# Editing an antibody against a cystatin-domain protein

The target is a cystatin domain-containing protein from the fish Sinocyclocheilus grahami. The site on it combines the end of a helix, a stretch of strand and the neighbouring loops.

Target sequence: MSMPGGWSPVKPVTLEVIKICLEMRKQIEDNVENGSDSKVYIPLVYSSQIVNGTNYVVKVFLGGRDDGVCVHAKVHQALACSGGKLTLSGFQFPKTFGEPLNPF

Starting antibody Fv: VH: EVQLVESGGGLVQPGGSLRLSCVASGFTFRLASMNWVRQAPGKGLEWLSYISFDGTKTYYADSVKGRFTISRDNAKNSMYLQMNSLRAEDTAVYYCVRPRRGTWSVDQPPGTPSWGQGTLVTVSS VL: DIVMTQSPLSLPVTPGEPASISCRSSQSLLKNGSNYLDWYLQKPGQSPQLLIYLASNRASGVPDRFSGSGSGTDFTLKISRVEAEDVGVYYCMQSRGLLTFGQGTRLEIK

Computed backbone of the complex, before any changes:
């Protein structure tokens, strides 16, 4: 069953999604409250939506004390003909490791 | 509706101690960082301390570092400020402040900060 | 720490005339398309009240004679026609990092 709004099922990150998360790492970490103290940055799962370009929501594990903490980030990739630019278009923090990733 | 209610203010002698409380409702307290801010009579606003949502990170203004301790009890929706070695210049109204949320999207910008009504601390001989 | 500098610190105004208050930050307050700068009014004997959030958005119940503008490091609060009820101290506050405040601008009639 597909997700609402034409979002893909949640699935493990691919090499392409990992590359996107790495390119966006600074922007994502800047949105962590008072900065990230951890060197841990592990994309886990994602969902995507084809619109004018592609929207991604990604769960990224940031480590930390005890069970650690995650973010759910939304990234828009513009069409290749428009340069394929990545922008951070949404951010949810804090998230637990096991908390489901829901498109937003 | 977001509500923040401070308590525990009062009159105390220099060198004394006092513990302030802030009880929160109307939002998921365990997911929000919190701050203490004060205003001395006739003076501007001064940030004092921050505590992260799970209590693992704390920060203090130099004026209170070593004397004040921020803490929280997420089960009781409460934040505290333990104030030791009080001085006359600590006389102020103390506010608890919830900063804007870290959750946002293009369609849902970050929220606004919320403030309590304040509790008066008077340090006098 | 992000230093916030307000000017002027004292602002006498004739009722019905415009007023303008400047706030400058030591670092850019722009993050993800929003400027993390808020304006507060503290009326005599009261707690601070939010007027403008994220540089330019009026808070609920704030008259449209109040407006905010600016981006990055330079921000302005304008009152198009000052009324007697506008008397008080205006503070800018940044929330891009640990909270810091401008020194305050005391707006007085005459």
């Amino acid at each position: 069953m597909s997700m609402p709004g034409g979002w893909s099922p949640v699935k493990p990150v691919t090499l392409e999604v990992i590359k996107i998360c790495l390119e966006m790492r600074k922007q994502i970490e800047d949105n962590v409250e008072n900065g990230s103290d951890s060197k841990v940055y592990i994309p886990l799962v994602y969902s995507s939506q084809i619109v004018n370009g592609t929207n991604y929501v990604v769960k990224v594990f940031l480590g930390g004390r005890d069970d650690g903490v995650c973010v759910h980030a939304k990234v828009h990739q513009a069409l290749a003909c428009s340069g394929g630019k990545l922008t951070l278009s949404g951010f949810q923090f804090p998230k637990t490791f096991g908390e489901p990733l829901n498109p937003f | 509706e977001v509500q923040l209610v401070e308590s525990g203010g009062g009159l105390v002698q220099p060198g004394g101690s006092l513990r302030l409380s802030c009880v929160a409702s109307g939002f998921t307290f365990r997911l929000a960082s919190m701050n203490w801010v004060r205003q001395a009579p006739g003076k501007g606003l001064e940030w004092l301390s921050y505590i992260s949502f799970d209590g693992t990170k704390t920060y203090y203004a130099d004026s209170v570092k070593g004397r004040f301790t921020i803490s929280r009890d997420n089960a009781k929706n409460s934040m505290y400020l333990q104030m030791n070695s009080l001085r006359a210049e600590d006389t102020a109204v103390y506010y608890c402040v919830r900063p804007r949320r870290g959750t946002w999207s293009v369609d849902q910008p970050p929220g606004t900060p919320s403030w309590g009504q304040g509790t008066l601390v008077t340090v006098s001989s | 720490d992000i230093v916030m500098t307000q000017s002027p610190l004292s602002l006498p105004v004739t009722p019905g005339e415009p007023a303008s208050i400047s706030c400058r930050s030591s670092q850019s307050l722009l993050k993800n398309g929003s400027n993390y700068l808020d304006w507060y009014l503290q009326k005599p004997g009261q707690s601070p009240q939010l007027l403008i959030y994220l540089a330019s958005n009026r808070a609920s119940g704030v008259p449209d004679r109040f407006s905010g503008s600016g981006s990055g490091t330079d921000f302005t609060l304008k009152i198009s026609r000052v009324e007697a009820e506008d008397v008080g101290v205006y503070y800018c506050m940044q929330s891009r990092g640990l909270l810091t405040f401008g020194q305050g601008t005391r707006l007085e009639i005459k």

Numbering is sequential along each chain, and antibody residues are marked VH or VL. All structures and binding outcomes here are model predictions, so experiments could tell a different story.

At the start, VH Trp104 and VH Val106 in CDR-H3 form backbone hydrogen bonds with the target strand at Phe91 and Ser89. Other antibody loops meet the target's polar Asn31, Glu33 and Asn34 and its nonpolar Phe93 and Pro94. Each round edits the incumbent, the best design so far.

## Round 1: VH F53Y

VH F53Y, in CDR-H2, leaves predicted binding about the same. Phenylalanine rests against target Phe93 and Pro94, while tyrosine keeps only the Pro94 contact. The added hydroxyl seems tolerated but brings no advantage, so the starting design stays.

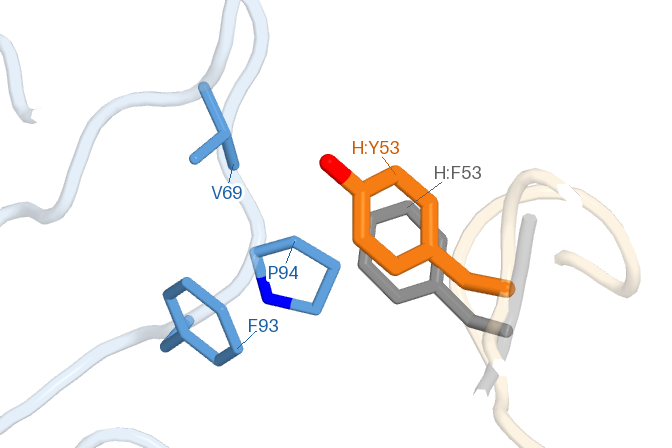
VH F53Y beside target Val69, Phe93 and Pro94, with the old side chain gray, the new one orange and target residues blue. The close-ups each come from a single predicted structure, whose polar contacts are dashed; only those that persist from model to model count as bonds in the text.

## Round 2: VH Y50P/VL L98I

VH Y50P/VL L98I, in CDR-H2 and CDR-L3, is predicted to bind worse and is dropped. VH Tyr50 lies against target Glu33 and hydrogen-bonds to target Asn34, which VL Leu98 grazes. The variant cannot be placed reliably, so its contacts are unknown. Proline removes the aromatic ring and hydroxyl and restricts the backbone, a plausible cause, though the edits are not tested separately.

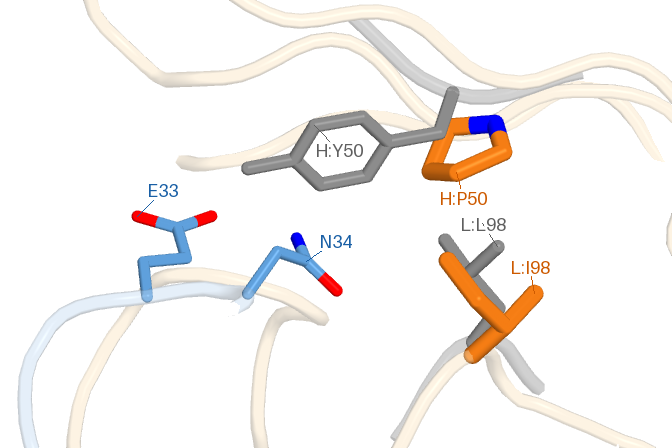
VH Y50P/VL L98I near target Glu33 and Asn34, with the variant laid onto the earlier pose.

## Round 3: VH Y59D/VL L98F

Predicted binding hardly moves with VH Y59D/VL L98F, and the incumbent stands. In CDR-H2, VH Tyr59 touches target Asn34, but aspartate makes no lasting contact. Meanwhile the larger VL Phe98 settles against that same asparagine, so one change may offset the other.

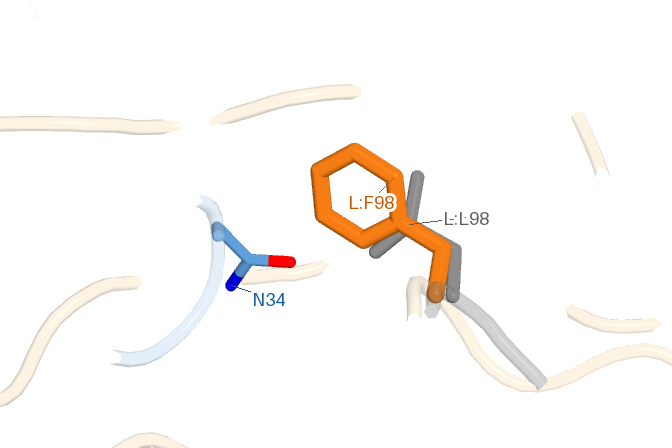
VL L98F beside target Asn34.

## Round 4: VH S33H

VH S33H, in CDR-H1, is expected neither to help nor to hurt, and is not kept. Serine hydrogen-bonds to target Glu33, whereas histidine only brushes target Val32, Glu33 and Phe93. That hydrogen bond appears dispensable, at least with histidine in its place.

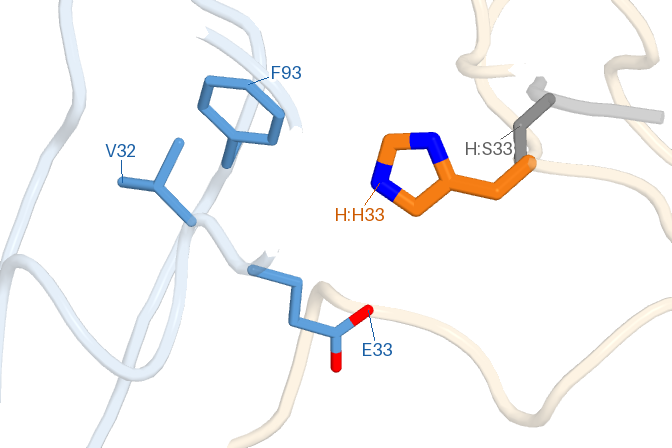
VH S33H near target Val32, Glu33 and Phe93.

## Round 5: VH T103S

VH T103S, in CDR-H3, brings a predicted gain and becomes the incumbent. Threonine leans on target Gln92, while serine hydrogen-bonds to the backbone of target Phe93. Both carry a hydroxyl, so shedding threonine's methyl group probably lets the residue find a better bonding geometry.

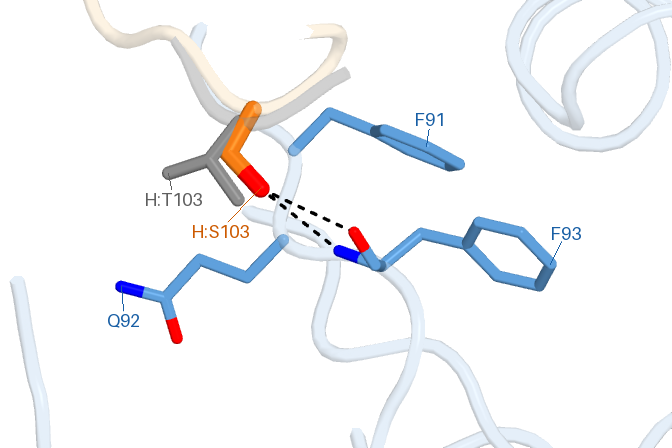
VH T103S alongside target Phe91, Gln92 and Phe93.

## Round 6: VH S33D/F53Y

VH S33D/F53Y gives a large predicted loss and is discarded. VH Asp33 lacks serine's hydrogen bond to target Glu33, and VH Tyr53 only skims target Val69 and Phe93. VH Tyr50 and VH Tyr59 lose contact with target Glu33 and Asn34 respectively, although VH Ser103 gains target Gln92. Since VH F53Y alone is neutral in round 1, suspicion falls on the aspartate, whose negative charge would repel the target's glutamate.

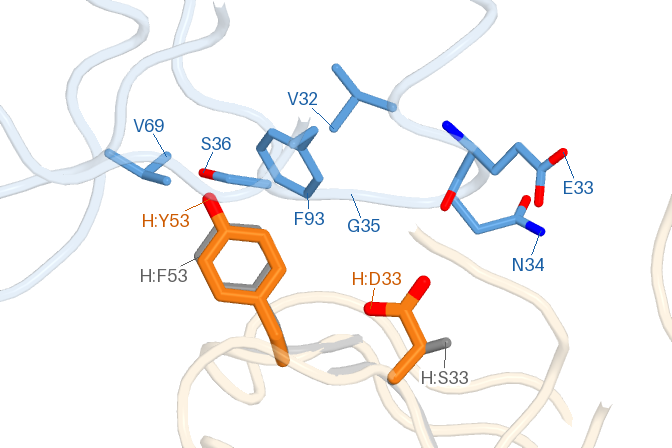
VH S33D/F53Y near target Glu33, Asn34, Val69 and Phe93, with the old binder laid onto the new pose.

## Round 7: VH G102S/VL G97R

With VH G102S/VL G97R, in CDR-H3 and CDR-L3, the antibody is predicted to bind better, and both edits carry forward. The glycines offer little beyond a glancing contact from VH Gly102 to target Phe91. Now VH Ser102 sits against target Phe93 and the positive VL Arg97 forms a salt bridge with target Asp30, though VH Tyr50 loses target Glu33. Either new contact could explain the gain.

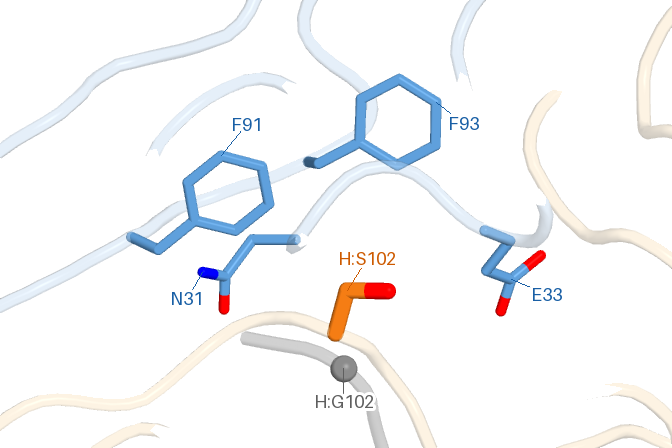
VH G102S among target Asn31, Glu33, Phe91 and Phe93.

## Round 8: VH D54G/VL S34A

VH D54G/VL S34A, in CDR-H2 and CDR-L1, is expected to hurt and is set aside. VH Gly54 keeps the aspartate's backbone hydrogen bond to target Arg65 and adds another to target Asp37. VL residue 34 has no stable contact either way. VH Thr56 and VH Ser102 also gain hydrogen bonds, but VH Val106 loses its backbone pairing with target Ser89, which may matter more.

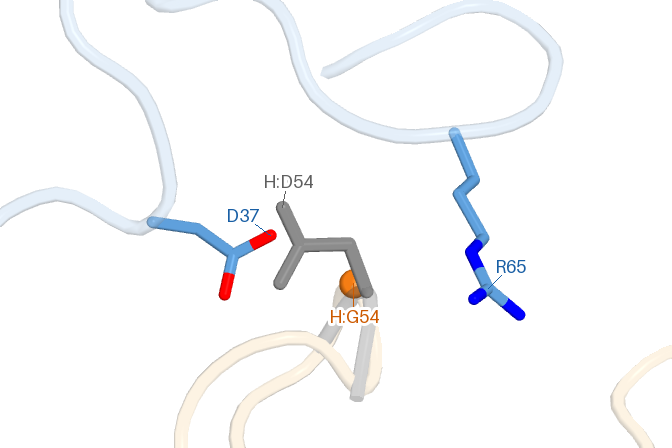
VH D54G near target Asp37 and Arg65, with the old binder laid onto the new pose.

## Round 9: VH R30N/S33D

VH R30N/S33D, in CDR-H1, is much less likely to bind, by the model, so the incumbent stays. VH Asn30 gives up arginine's faint contact with target Thr96, and VH Asp33 replaces the hydrogen bond to target Glu33 with a nearby like charge. A new contact between VL Lys31 and target Asn31 does not compensate. Repulsion would fit round 6 too, although VH S33D is never tested alone.

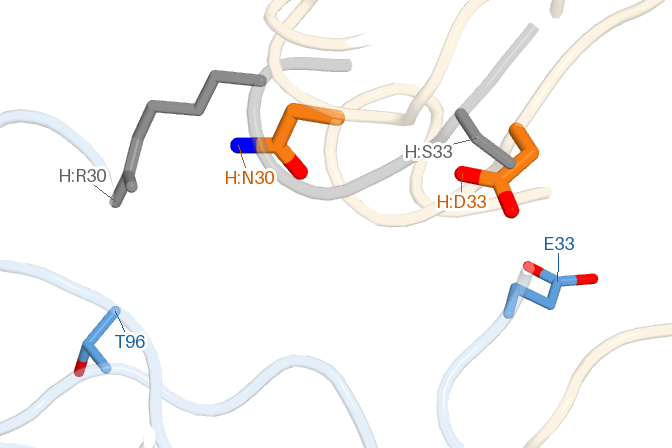
VH R30N/S33D with target Glu33 and Thr96.

## Round 10: VH G55A/S103P

A large predicted loss follows VH G55A/S103P, and neither edit is kept. VH Gly55, in CDR-H2, has no regular target contact, whereas VH Ser103 touches target Gln92 and bonds to the backbone of target Phe93. The variant's placement is too uncertain to read. Proline has no hydroxyl and could distort CDR-H3, but alanine might also strain CDR-H2.

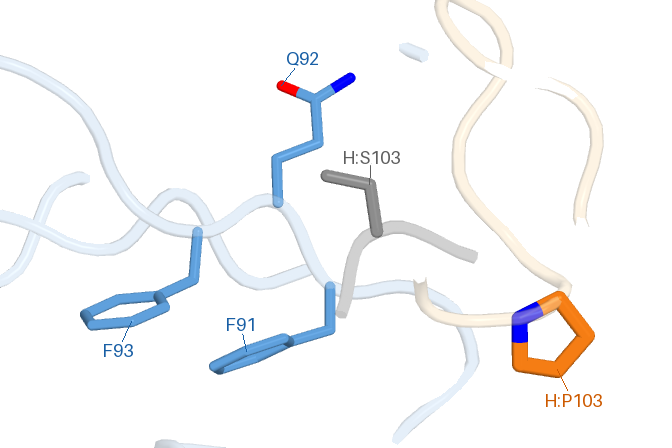
VH S103P near target Phe91, Gln92 and Phe93, with the variant laid onto the earlier pose.

## Round 11: VH L31I/VL K31Y

VH L31I/VL K31Y, in CDR-H1 and CDR-L1, is predicted to bind worse and is dropped. VH Ile31 meets target Pro94 as leucine does. VL Lys31 only grazes target Asp30 and Asn31, while tyrosine presses against both and hydrogen-bonds to them. These richer contacts do not explain the loss.

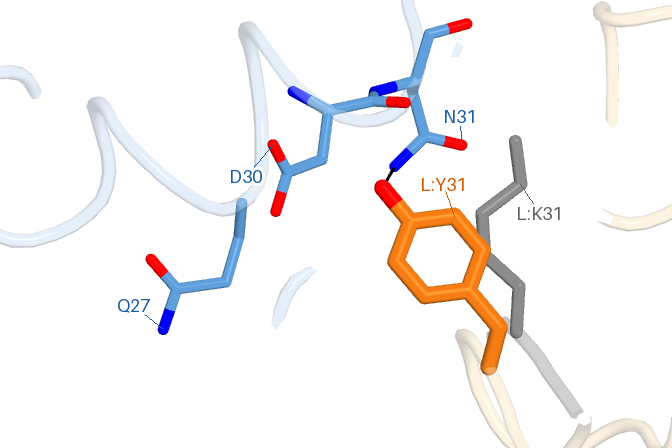
VL K31Y beside target Gln27, Asp30 and Asn31.

## Round 12: VH L31I/S103T

VH L31I/S103T is expected to hurt badly, leaving the incumbent in place. VH Ile31 extends its contacts from target Pro94 to Val69, Lys95 and Thr96, and VH Arg30 gains a salt bridge with target Asp67. However, VH Thr103 lacks the hydrogen bond to target Phe93, VH Phe53 loses that residue too, and VH Val106 unpairs from target Ser89. Round 5 suggests that threonine accounts for part of the loss.

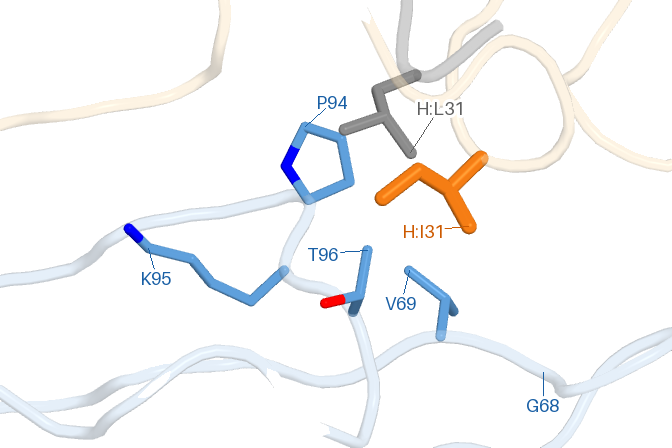
VH L31I among target Val69, Pro94, Lys95 and Thr96.

## Round 13: VH S102K

VH S102K, in CDR-H3, produces a large predicted loss and is rejected. Lysine lies against target Glu33 and Phe91 instead of Phe93, and neighbouring VH Ser103 loses its hydrogen bond to target Phe93. VL Lys31 gains a hold on target Asp30 without making up the difference. Although its charge complements the glutamate, the long side chain at VH 102 probably disturbs the loop's fit.

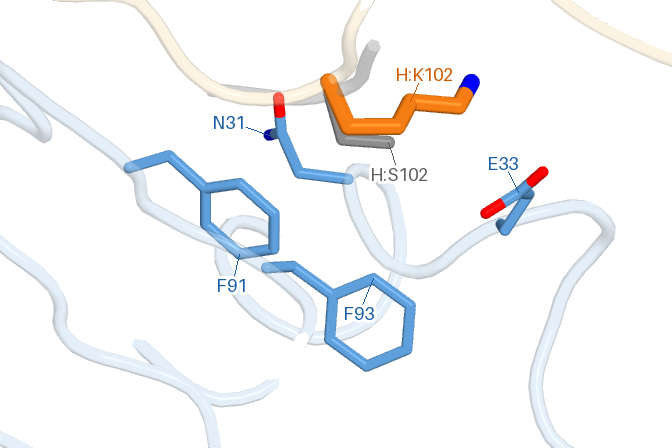
VH S102K among target Asn31, Glu33, Phe91 and Phe93.

## Round 14: VH L31Q/A32S

VH L31Q/A32S, in CDR-H1, is more likely to bind, by the model, and becomes the incumbent. Glutamine touches target Pro94 just as leucine does, and neither residue at VH 32 engages the target steadily. The contacts leave the gain unexplained, and neither edit can be credited alone.

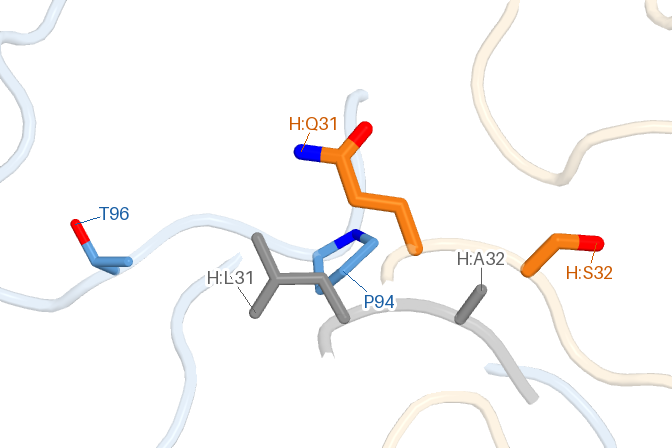
VH L31Q/A32S near target Pro94 and Thr96.

## Round 15: VH Q31L/P99A

VH Q31L/P99A is predicted to bind far worse and is not kept. The contacts offer no explanation: VH residue 31 still meets target Pro94, and VH residue 99, in CDR-H3, still brushes target Glu33. Proline may brace that loop, but its removal cannot be separated from the return to leucine.

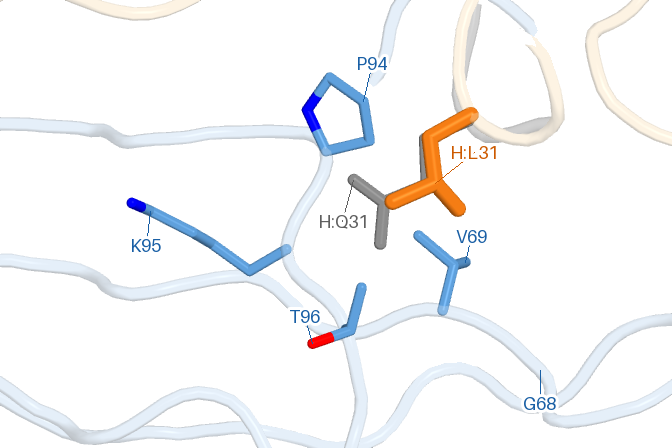
VH Q31L near target Val69, Pro94, Lys95 and Thr96, with the old binder laid onto the new pose.

## Round 16: VL N32E

VL N32E, in CDR-L1, gives a predicted loss, and the incumbent holds. Asparagine hydrogen-bonds to target Asn31, while glutamate rests against target Gln27 instead. VH Ser103 gains contact with target Gln92, but a salt bridge from VL Arg96 to target Asp30 disappears. Added negative charge may be unwelcome near that aspartate.

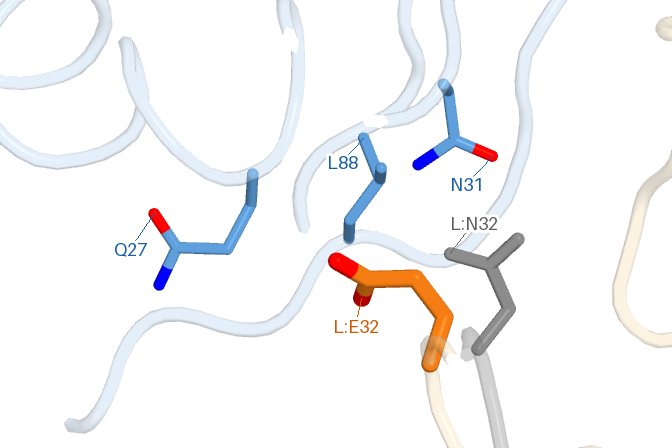
VL N32E with target Gln27, Asn31 and Leu88.

## What the target wants

The best design comes from round 14 and carries VH L31Q/A32S/G102S/T103S and VL G97R. It is predicted to bind far better than the start, with moderate confidence in the modelled interface.

Final sequence: VH: EVQLVESGGGLVQPGGSLRLSCVASGFTFRQSSMNWVRQAPGKGLEWLSYISFDGTKTYYADSVKGRFTISRDNAKNSMYLQMNSLRAEDTAVYYCVRPRRSSWSVDQPPGTPSWGQGTLVTVSS VL: DIVMTQSPLSLPVTPGEPASISCRSSQSLLKNGSNYLDWYLQKPGQSPQLLIYLASNRASGVPDRFSGSGSGTDFTLKISRVEAEDVGVYYCMQSRRLLTFGQGTRLEIK

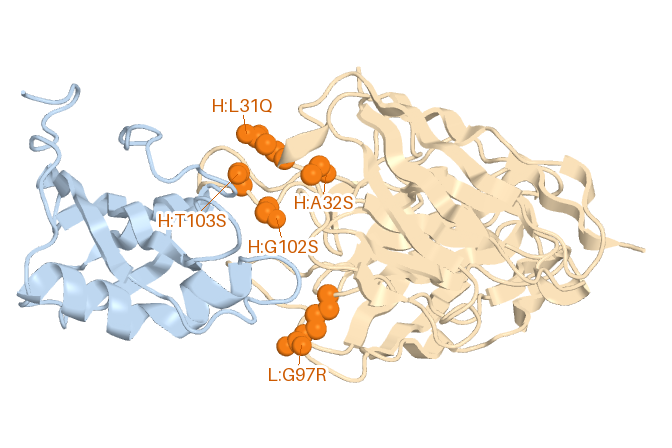
The final complex, with the target pale blue, the binder pale orange and side chains that differ from the start as orange spheres.

The predictions favor a CDR-H3 fitted closely along the target strand. VH Trp104 and VH Val106, neither of them edited, pair with the backbone of target Phe91 and Ser89, and the tryptophan also hydrogen-bonds to target Asn31. Beside them, small side chains fare best: serine outperforms lysine at VH 102 and threonine at VH 103, where it bonds to the backbone of target Phe93.

Around this core, the favored design covers target Val69, Phe93 and Pro94 with aromatic VH Phe53, joined at the proline by VH Gln31. Uncharged hydrogen-bonding partners serve the polar patch: VH Ser33 for target Glu33, VH Tyr50 for target Asn34 and VL Asn32 for target Asn31. A CDR-L3 arginine answers target Asp30, though in the final model it is VL Arg96 rather than the introduced VL Arg97.

The predictions disfavor acidic residues at VH 33 and VL 32. More tentatively, since the edits come in pairs, they argue against proline at VH 50 or 103, isoleucine at VH 31 and removing VH Pro99. They also favor preserving the hydrogen bonds to the target's backbone along CDR-H3 over collecting extra contacts elsewhere.